User: What surface of the target does this minibinder cover? The target is a uracil DNA glycosylase superfamily protein from Alteromonadales.

Target: MIDFYTSLESKLIGFDGGNIRSPLWFSGLEWGSSDEKITANITRPTYSIANFDVPYLSKEWKDETPQFFKWQFDQKIAKLLCRVFDFEGGYKEYMREKYCEADSNEFKVNLFPLPAPQIDKWSAEHIELTKTRIKYHYQTYCAQYRFKLLHALVNEFKPKVIVCFGRGYMEEFKLAFWGEGSPASLTETEFKIGERNIISVLSSNHATKLIVAPFLGRNLTANSDLDEIADIVKNIILSDSMGFQFSTCL

Starting binder: MKYKFNREAFKKYLRKIYGRQTIMSDEDIEETVEFFEENPEFVEYLLFSLGPDNKDIIIFIDE

Folding the sequences together gives this model.
Amino acid sequence: MIDFYTSLESKLIGFDGGNIRSPLWFSGLEWGSSDEKITANITRPTYSIANFDVPYLSKEWKDETPQFFKWQFDQKIAKLLCRVFDFEGGYKEYMREKYCEADSNEFKVNLFPLPAPQIDKWSAEHIELTKTRIKYHYQTYCAQYRFKLLHALVNEFKPKVIVCFGRGYMEEFKLAFWGEGSPASLTETEFKIGERNIISVLSSNHATKLIVAPFLGRNLTANSDLDEIADIVKNIILSDSMGFQFSTCL
Amino acid sequence: MKYKFNREAFKKYLRKIYGRQTIMSDEDIEETVEFFEENPEFVEYLLFSLGPDNKDIIIFIDE
Repeated sequence: MIDFYTSLESKLIGFDGGNIRSPLWFSGLEWGSSDEKITANITRPTYSIANFDVPYLSKEWKDETPQFFKWQFDQKIAKLLCRVFDFEGGYKEYMREKYCEADSNEFKVNLFPLPAPQIDKWSAEHIELTKTRIKYHYQTYCAQYRFKLLHALVNEFKPKVIVCFGRGYMEEFKLAFWGEGSPASLTETEFKIGERNIISVLSSNHATKLIVAPFLGRNLTANSDLDEIADIVKNIILSDSMGFQFSTCL
Repeated sequence: MKYKFNREAFKKYLRKIYGRQTIMSDEDIEETVEFFEENPEFVEYLLFSLGPDNKDIIIFIDE
């Protein structure tokens, strides 16, 4: 039980992949996968400052999993990425060739390391692996151990912005990426996106800004909604305190 | 710092959040309250997750 969780302070598991040096990161809650794949993704070592495990989205995995290209969540992120970075090939080409690849324009990680098909699912396989029967206790342990690693990675790589999906988890995103819920100079600016969606841009004394948005499943369905978010992200990446430019990195 | 829980307020909170995350039985809710009572090192995370509307769940004892 405790050995699984304490390892999370130095071992990054449960991330989609991408370029950790990117000024733009994405974070969800957890990888949405069926229960029968849980054990395949947890024990592989990585060779970085944090001992990164194998990312979920490799080119080999994408080649073997054509259904992935139909996942609406990732299609929407790819559309957003194409606009932020002026990628001319379109979102389908981005998904196939760049998305979550080592040379991509983004990095994507999750608050919680283990895959689950839904946030309210906790299987016998999860219990056996973590020795934790109640998912909320697992999330509590992750906040104690994994969030320290996530915060350390943000301090090292200093993305300009992290786009976080799940407005009900705003405090967890602050704890994970800022290491605190009430940093100095905390401000929140809400933006209405389309007719029904709200995103929050959170600024503080930390160098990294957080954007907290709804889950992309049934939300943010219009391309114009994604374009509005992309423009906010693009302005943050380009609007610098002085002398920083990312727009030339494609 | 010393504290105790308003156990009924905490159980009400857990029933509320589990309609959004996972389904907890009454036994799971009781076990969760006991988990935080037995593991005070996790109370700081609980303070973050409770938010301002649920401050009365944790009662700080004067020292």

Reply: It covers a largely helical patch, from Arg133 and Ile134 in a loop, along Tyr136, His137, Thr140, Tyr141 and Gln144, to Glu172 and Leu175. Every residue numbered above 100 here is the target's, and the others are the binder's. The binder lays three helices against this patch. All structures and binding outcomes are computational estimates, and none has been measured. Each design modifies the template, meaning the best design so far, beginning with the starting binder.

User: What does the swap F48R do?

Reply: It makes essentially no difference by the score. Phe48, in the binder's third helix, rests against Leu175 and Gly181. Arginine keeps the Leu175 contact, perhaps because its long hydrocarbon stem can stand in for the ring. The template keeps Phe48.

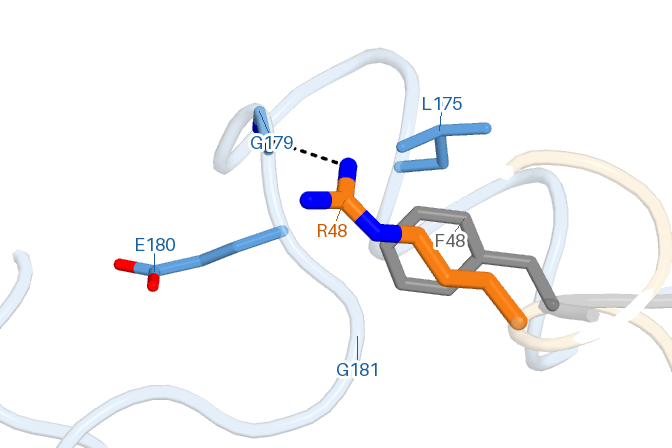
F48R beside Leu175, Glu180 and Gly181, with the old side chain gray, the new one orange and target residues blue. These views use one predicted model apiece and draw its polar contacts as dashes; a bond that most other predictions lack is treated as absent in the text.

User: What about E31N/F36N?

Reply: This pair is expected to hurt badly. In the template's second helix, Glu31 forms a salt bridge with Arg133, while Phe36 lies against Tyr136 and Thr140. Asparagine supplies neither the charge nor the broad nonpolar face. The design cannot be placed reliably on the target, and either loss could be responsible.

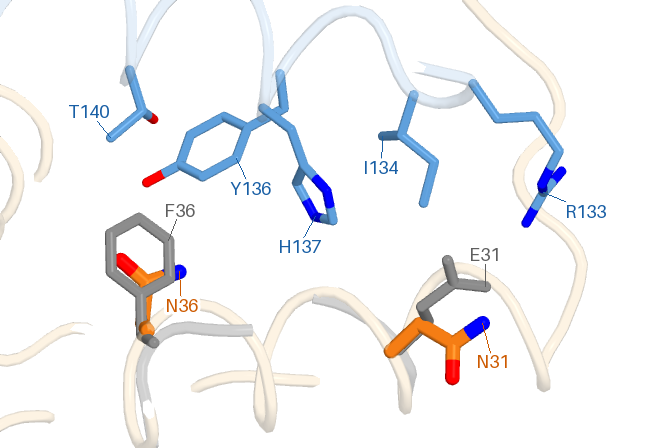
E31N/F36N with the target's Arg133, Ile134, Tyr136 and Thr140.

User: How does E31W/F42Y fare?

Reply: It is inferior by the score. Tryptophan removes the charge facing Arg133, and tyrosine adds a hydroxyl where Phe42, in the third helix, meets Thr140, Tyr141 and Gln144. The modelled arrangement is too uncertain to show new contacts, and the two effects cannot be separated.

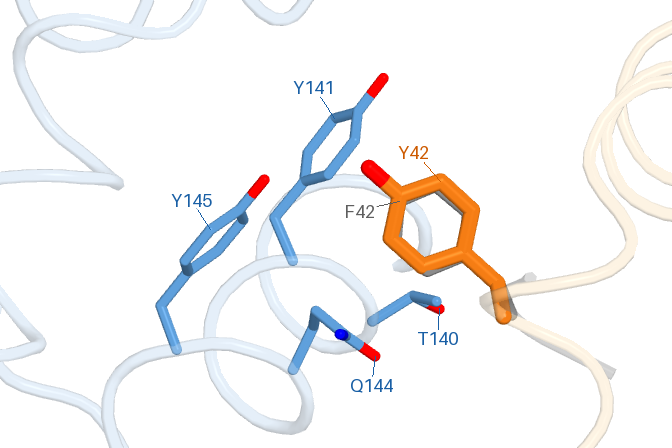
F42Y near the target's Thr140, Tyr141 and Gln144.

User: And F35S alone?

Reply: That swap is computed to be unfavorable. Phe35 reaches from the second helix across His137, Thr140 and Tyr141. Small, polar serine probably leaves that surface uncovered, although there is no dependable model of the resulting complex.

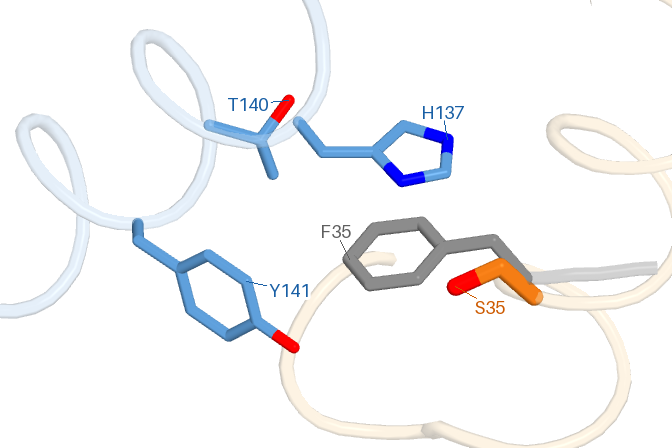
F35S facing the target's His137, Thr140 and Tyr141.

User: What happens with Y13E/F35M?

Reply: The design is computed to be about neutral, so the template stays. Met35 touches the same residues as Phe35, suggesting that nonpolar bulk matters more here than an aromatic ring. Tyr13, in the first helix, only grazes Tyr136, and Glu13 makes no lasting contact. Elsewhere, Tyr45 gains contact with Tyr136.

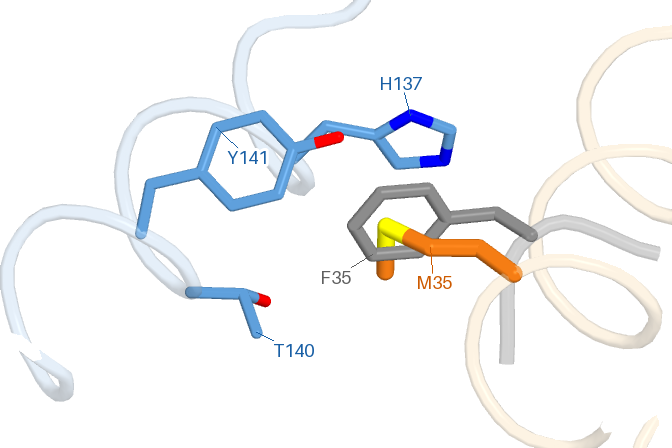
F35M against the target's His137, Thr140 and Tyr141.

User: What does F42L/Y45I do?

Reply: It is expected to help, and this design becomes the template. Leu42 preserves the contacts with Thr140, Tyr141 and Gln144. One helical turn along, Ile45 keeps Thr140 and Ala143 and adds Gln144, giving up tyrosine's contact with Leu175 and its hydrogen bond to Glu172. Smaller aliphatic side chains may seat the third helix more comfortably, but neither swap can take the credit alone.

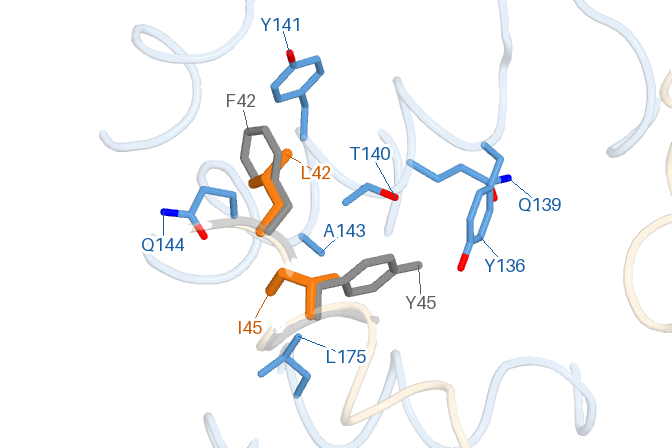
F42L/Y45I among the target's Thr140, Tyr141, Ala143, Gln144 and Leu175.

User: How about Q21K/T22V?

Reply: This design is superior by the score, and both swaps carry forward. They sit in the loop after the first helix. In the outgoing template, Gln21 hydrogen bonds to Tyr169, and Thr22 brushes Ile119 and Asp120. Neither replacement holds a consistent contact with the target, so the contacts do not explain the gain.

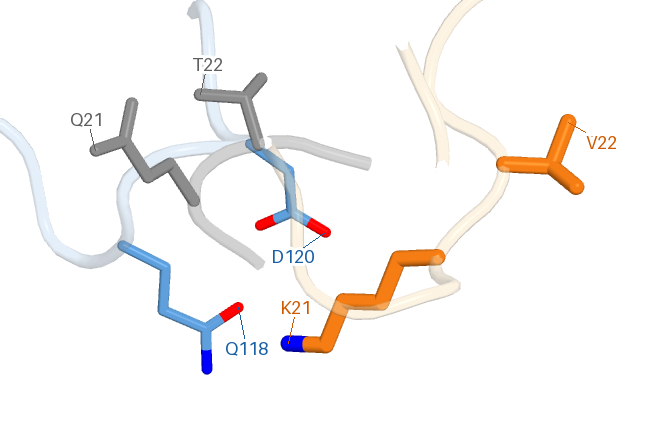
Q21K/T22V near the target's Gln118 and Asp120, with the old binder overlaid on the new pose.

User: What is the effect of F35E?

Reply: It is computed to be strongly unfavorable. Glu35 still touches His137 and forms a hydrogen bond to Tyr141, but the ring's packing against Thr140 and Tyr141 is gone. The bond probably cannot repay the cost of partly burying a charge. Together with serine and methionine, this points to a need for a sizeable nonpolar side chain.

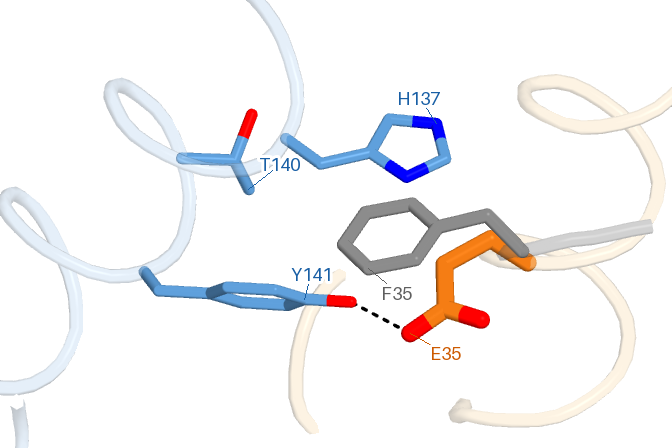
F35E beside the target's His137, Thr140 and Tyr141.

User: And T32W/F48W?

Reply: By the score, it is far inferior. Thr32, in the second helix, fits against Tyr136 and His137 and hydrogen bonds to the latter, while Phe48 leans on Leu175. Tryptophan may be too large, particularly in place of threonine. With no trustworthy placement of this design, crowding at either site remains a guess.

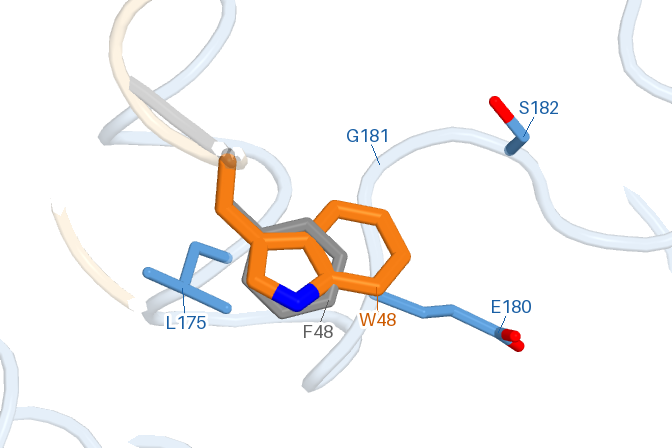
F48W near the target's Leu175, Glu180 and Gly181.

User: What about F10M/L42F?

Reply: The pair is expected to hurt. Neither phenylalanine nor methionine at position 10, in the first helix, steadily touches the target here, and Phe42 meets the same residues as Leu42. The contacts leave the result unexplained. Leucine may fit better, or Met10 may disturb the binder's own packing.

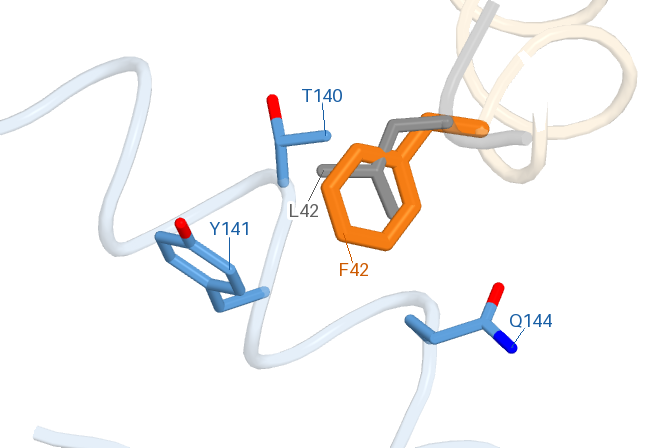
L42F against the target's Thr140, Tyr141 and Gln144.

User: How does S49N do?

Reply: It is computed to be favorable and joins the template. Ser49, in the third helix, hydrogen bonds to Glu172, whereas Asn49 simply rests against it. Meanwhile, Tyr13 gains a hydrogen bond to Glu172 and contact with Tyr136, and the backbone of Ile17 bonds to Tyr169. Thr32 loses contact with Tyr136. The benefit may therefore be indirect, arising from closer engagement of the first helix.

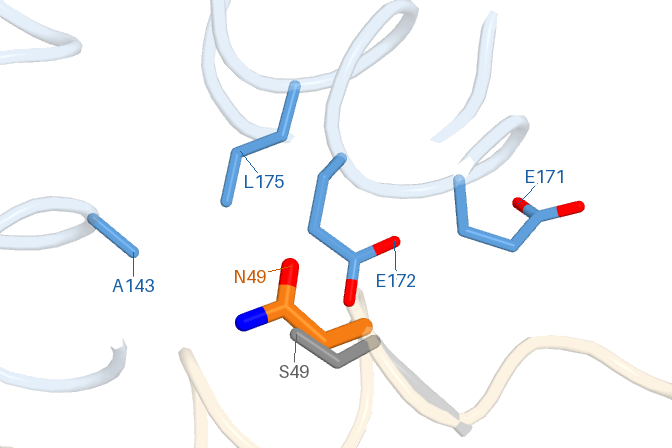
S49N with the target's Glu171, Glu172 and Leu175.

User: What comes of L14Y/I17V?

Reply: These first-helix swaps are expected to hurt a great deal. Tyr14 touches Tyr136 as leucine does, but Val17 loses isoleucine's hold on Tyr136 and Tyr169, including the backbone hydrogen bond. Phe10 and Tyr13 also leave Tyr136, and the Tyr13 bond to Glu172 breaks. Lys21 picks up Tyr169 and a salt bridge with Glu172, evidently without compensating. Either size change could be shifting the helix.

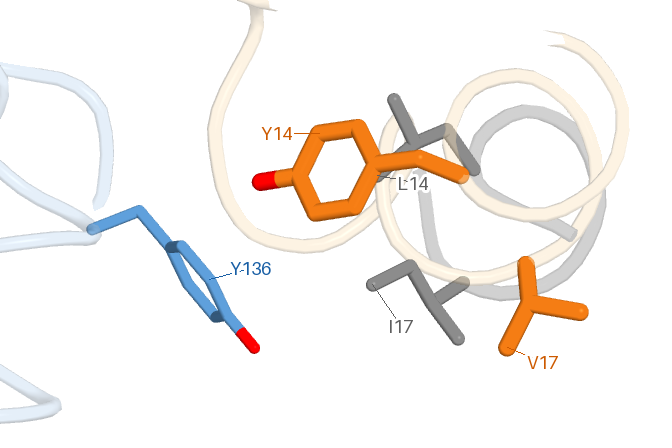
L14Y/I17V around the target's Tyr136, with the old binder superimposed on the new pose.

User: And I23K/D28E?

Reply: That design is inferior by the score. Ile23, in the binder's loop, lies against Asp120, which lysine only skims. In the second helix, Glu28 keeps the Ile134 contact but loses aspartate's salt bridge with Arg133, so keeping a charge does not guarantee keeping its partner. Phe10 and Tyr13 again lose their contacts. This pair alone cannot show which swap is responsible.

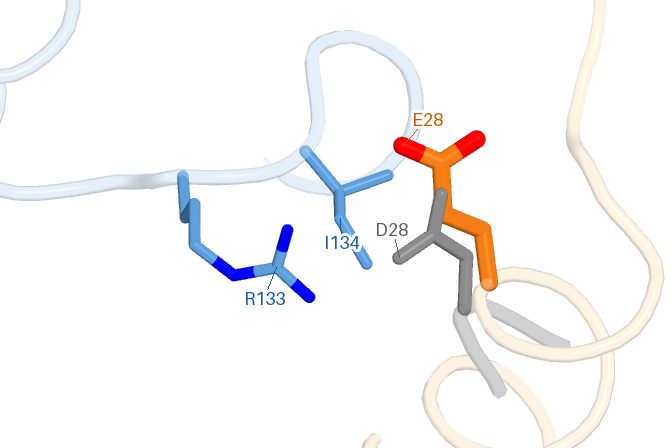
D28E beside the target's Arg133 and Ile134.

User: What does Y18R do?

Reply: The swap is computed to be unfavorable. Tyr18, in the first helix, nestles among Ile119, Asp120, Tyr136 and Gln139, with hydrogen bonds to Gln139 and the backbone of Tyr136. Arginine finds no stable partner, and Phe10 and Tyr13 disengage too. The site seems to suit a rigid ring with a polar tip better than a flexible, charged chain.

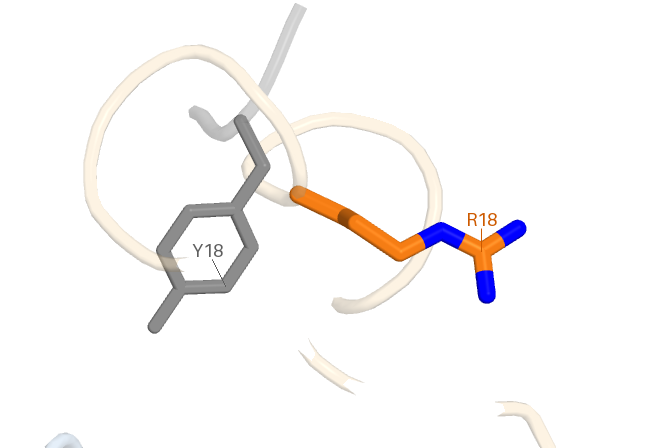
Y18R with the old binder laid over the new pose and no target residue near enough to draw.

User: How about I23K/F60V?

Reply: It is expected to hurt. Lys23 loses the Asp120 contact, while position 60, in the binder's second strand, has no regular contact before or after. Tyr18 also parts from Asp120, Leu46 parts from Tyr136, and Tyr13 loses its bond to Glu172. Any effect of Val60 would presumably come through the binder's fold.

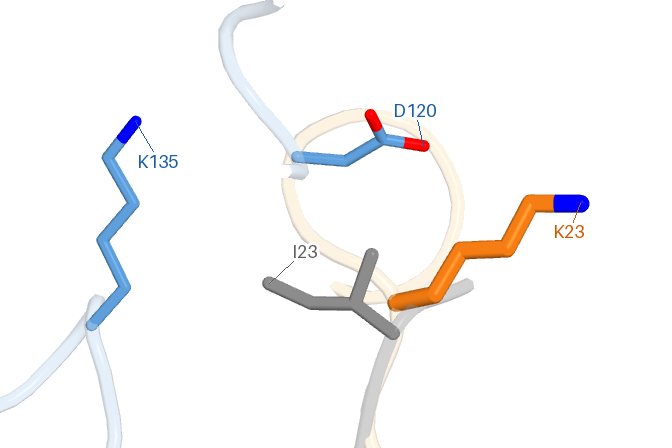
I23K near the target's Asp120 and Lys135.

User: What about I23K by itself?

Reply: On its own it is also inferior by the score. Lysine hardly reaches Asp120 and forms no salt bridge, despite their opposite charges. Phe10 and Tyr13 lose their contacts as Lys21 takes up Tyr169 and Glu172. Isoleucine may help position the loop and neighboring helix. This swap could account for both paired results, leaving the effects of D28E and F60V unresolved.

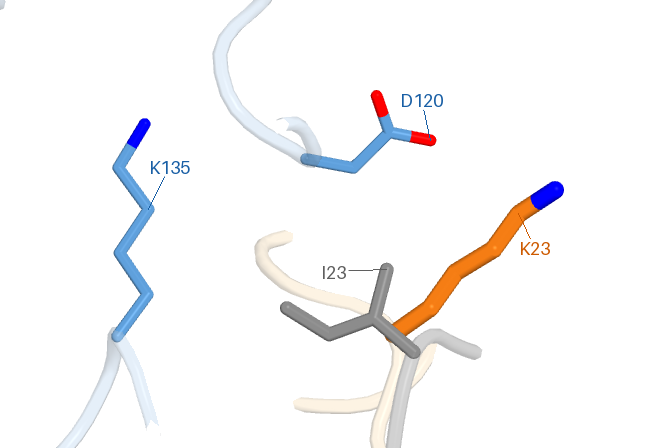
I23K with the target's Asp120 and Lys135.

User: Which design is best overall, and what does this target want from a binder?

Reply: The best carries Q21K/T22V/F42L/Y45I/S49N. It is far superior to the start by the score, and its interface is predicted with confidence.

Its sequence is: MKYKFNREAFKKYLRKIYGRKVIMSDEDIEETVEFFEENPELVEILLFNLGPDNKDIIIFIDE

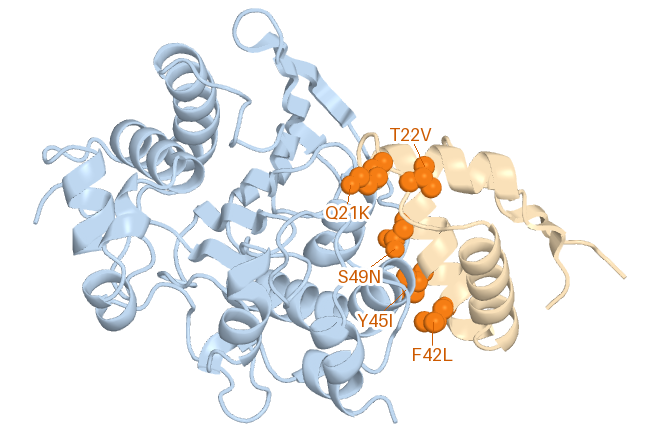
The whole final complex, with the target pale blue, the binder pale orange and side chains that differ from the start as orange spheres.

The predictions favor nonpolar cover for the target helix running from Tyr136 to Gln144. Binder residues Phe10, Tyr13, Leu14, Ile17, Tyr18, Phe36 and Leu46 gather around Tyr136. Position 35 calls for hydrophobic bulk over His137, Thr140 and Tyr141, with phenylalanine retained and methionine apparently tolerated. Leucine at 42 and isoleucine at 45 are favored as a pair over the original aromatics.

Around that core, the predictions favor tyrosine at 18 bonding to Gln139, isoleucine at 23 beside Asp120, and asparagine at 49, which accompanies the Tyr13 bond to Glu172. Lys21 and Val22 are favored together for reasons that remain unclear. The best design also retains Asp28 and Glu31 against Arg133, and Thr32 against His137, although no single swap isolates their value. Position 48 appears more permissive, accepting arginine beside Leu175.

The predictions argue against serine or glutamate at 35, arginine at 18 and lysine at 23. They also disfavor changes that loosen the first helix from Tyr136, even when a new salt bridge appears elsewhere.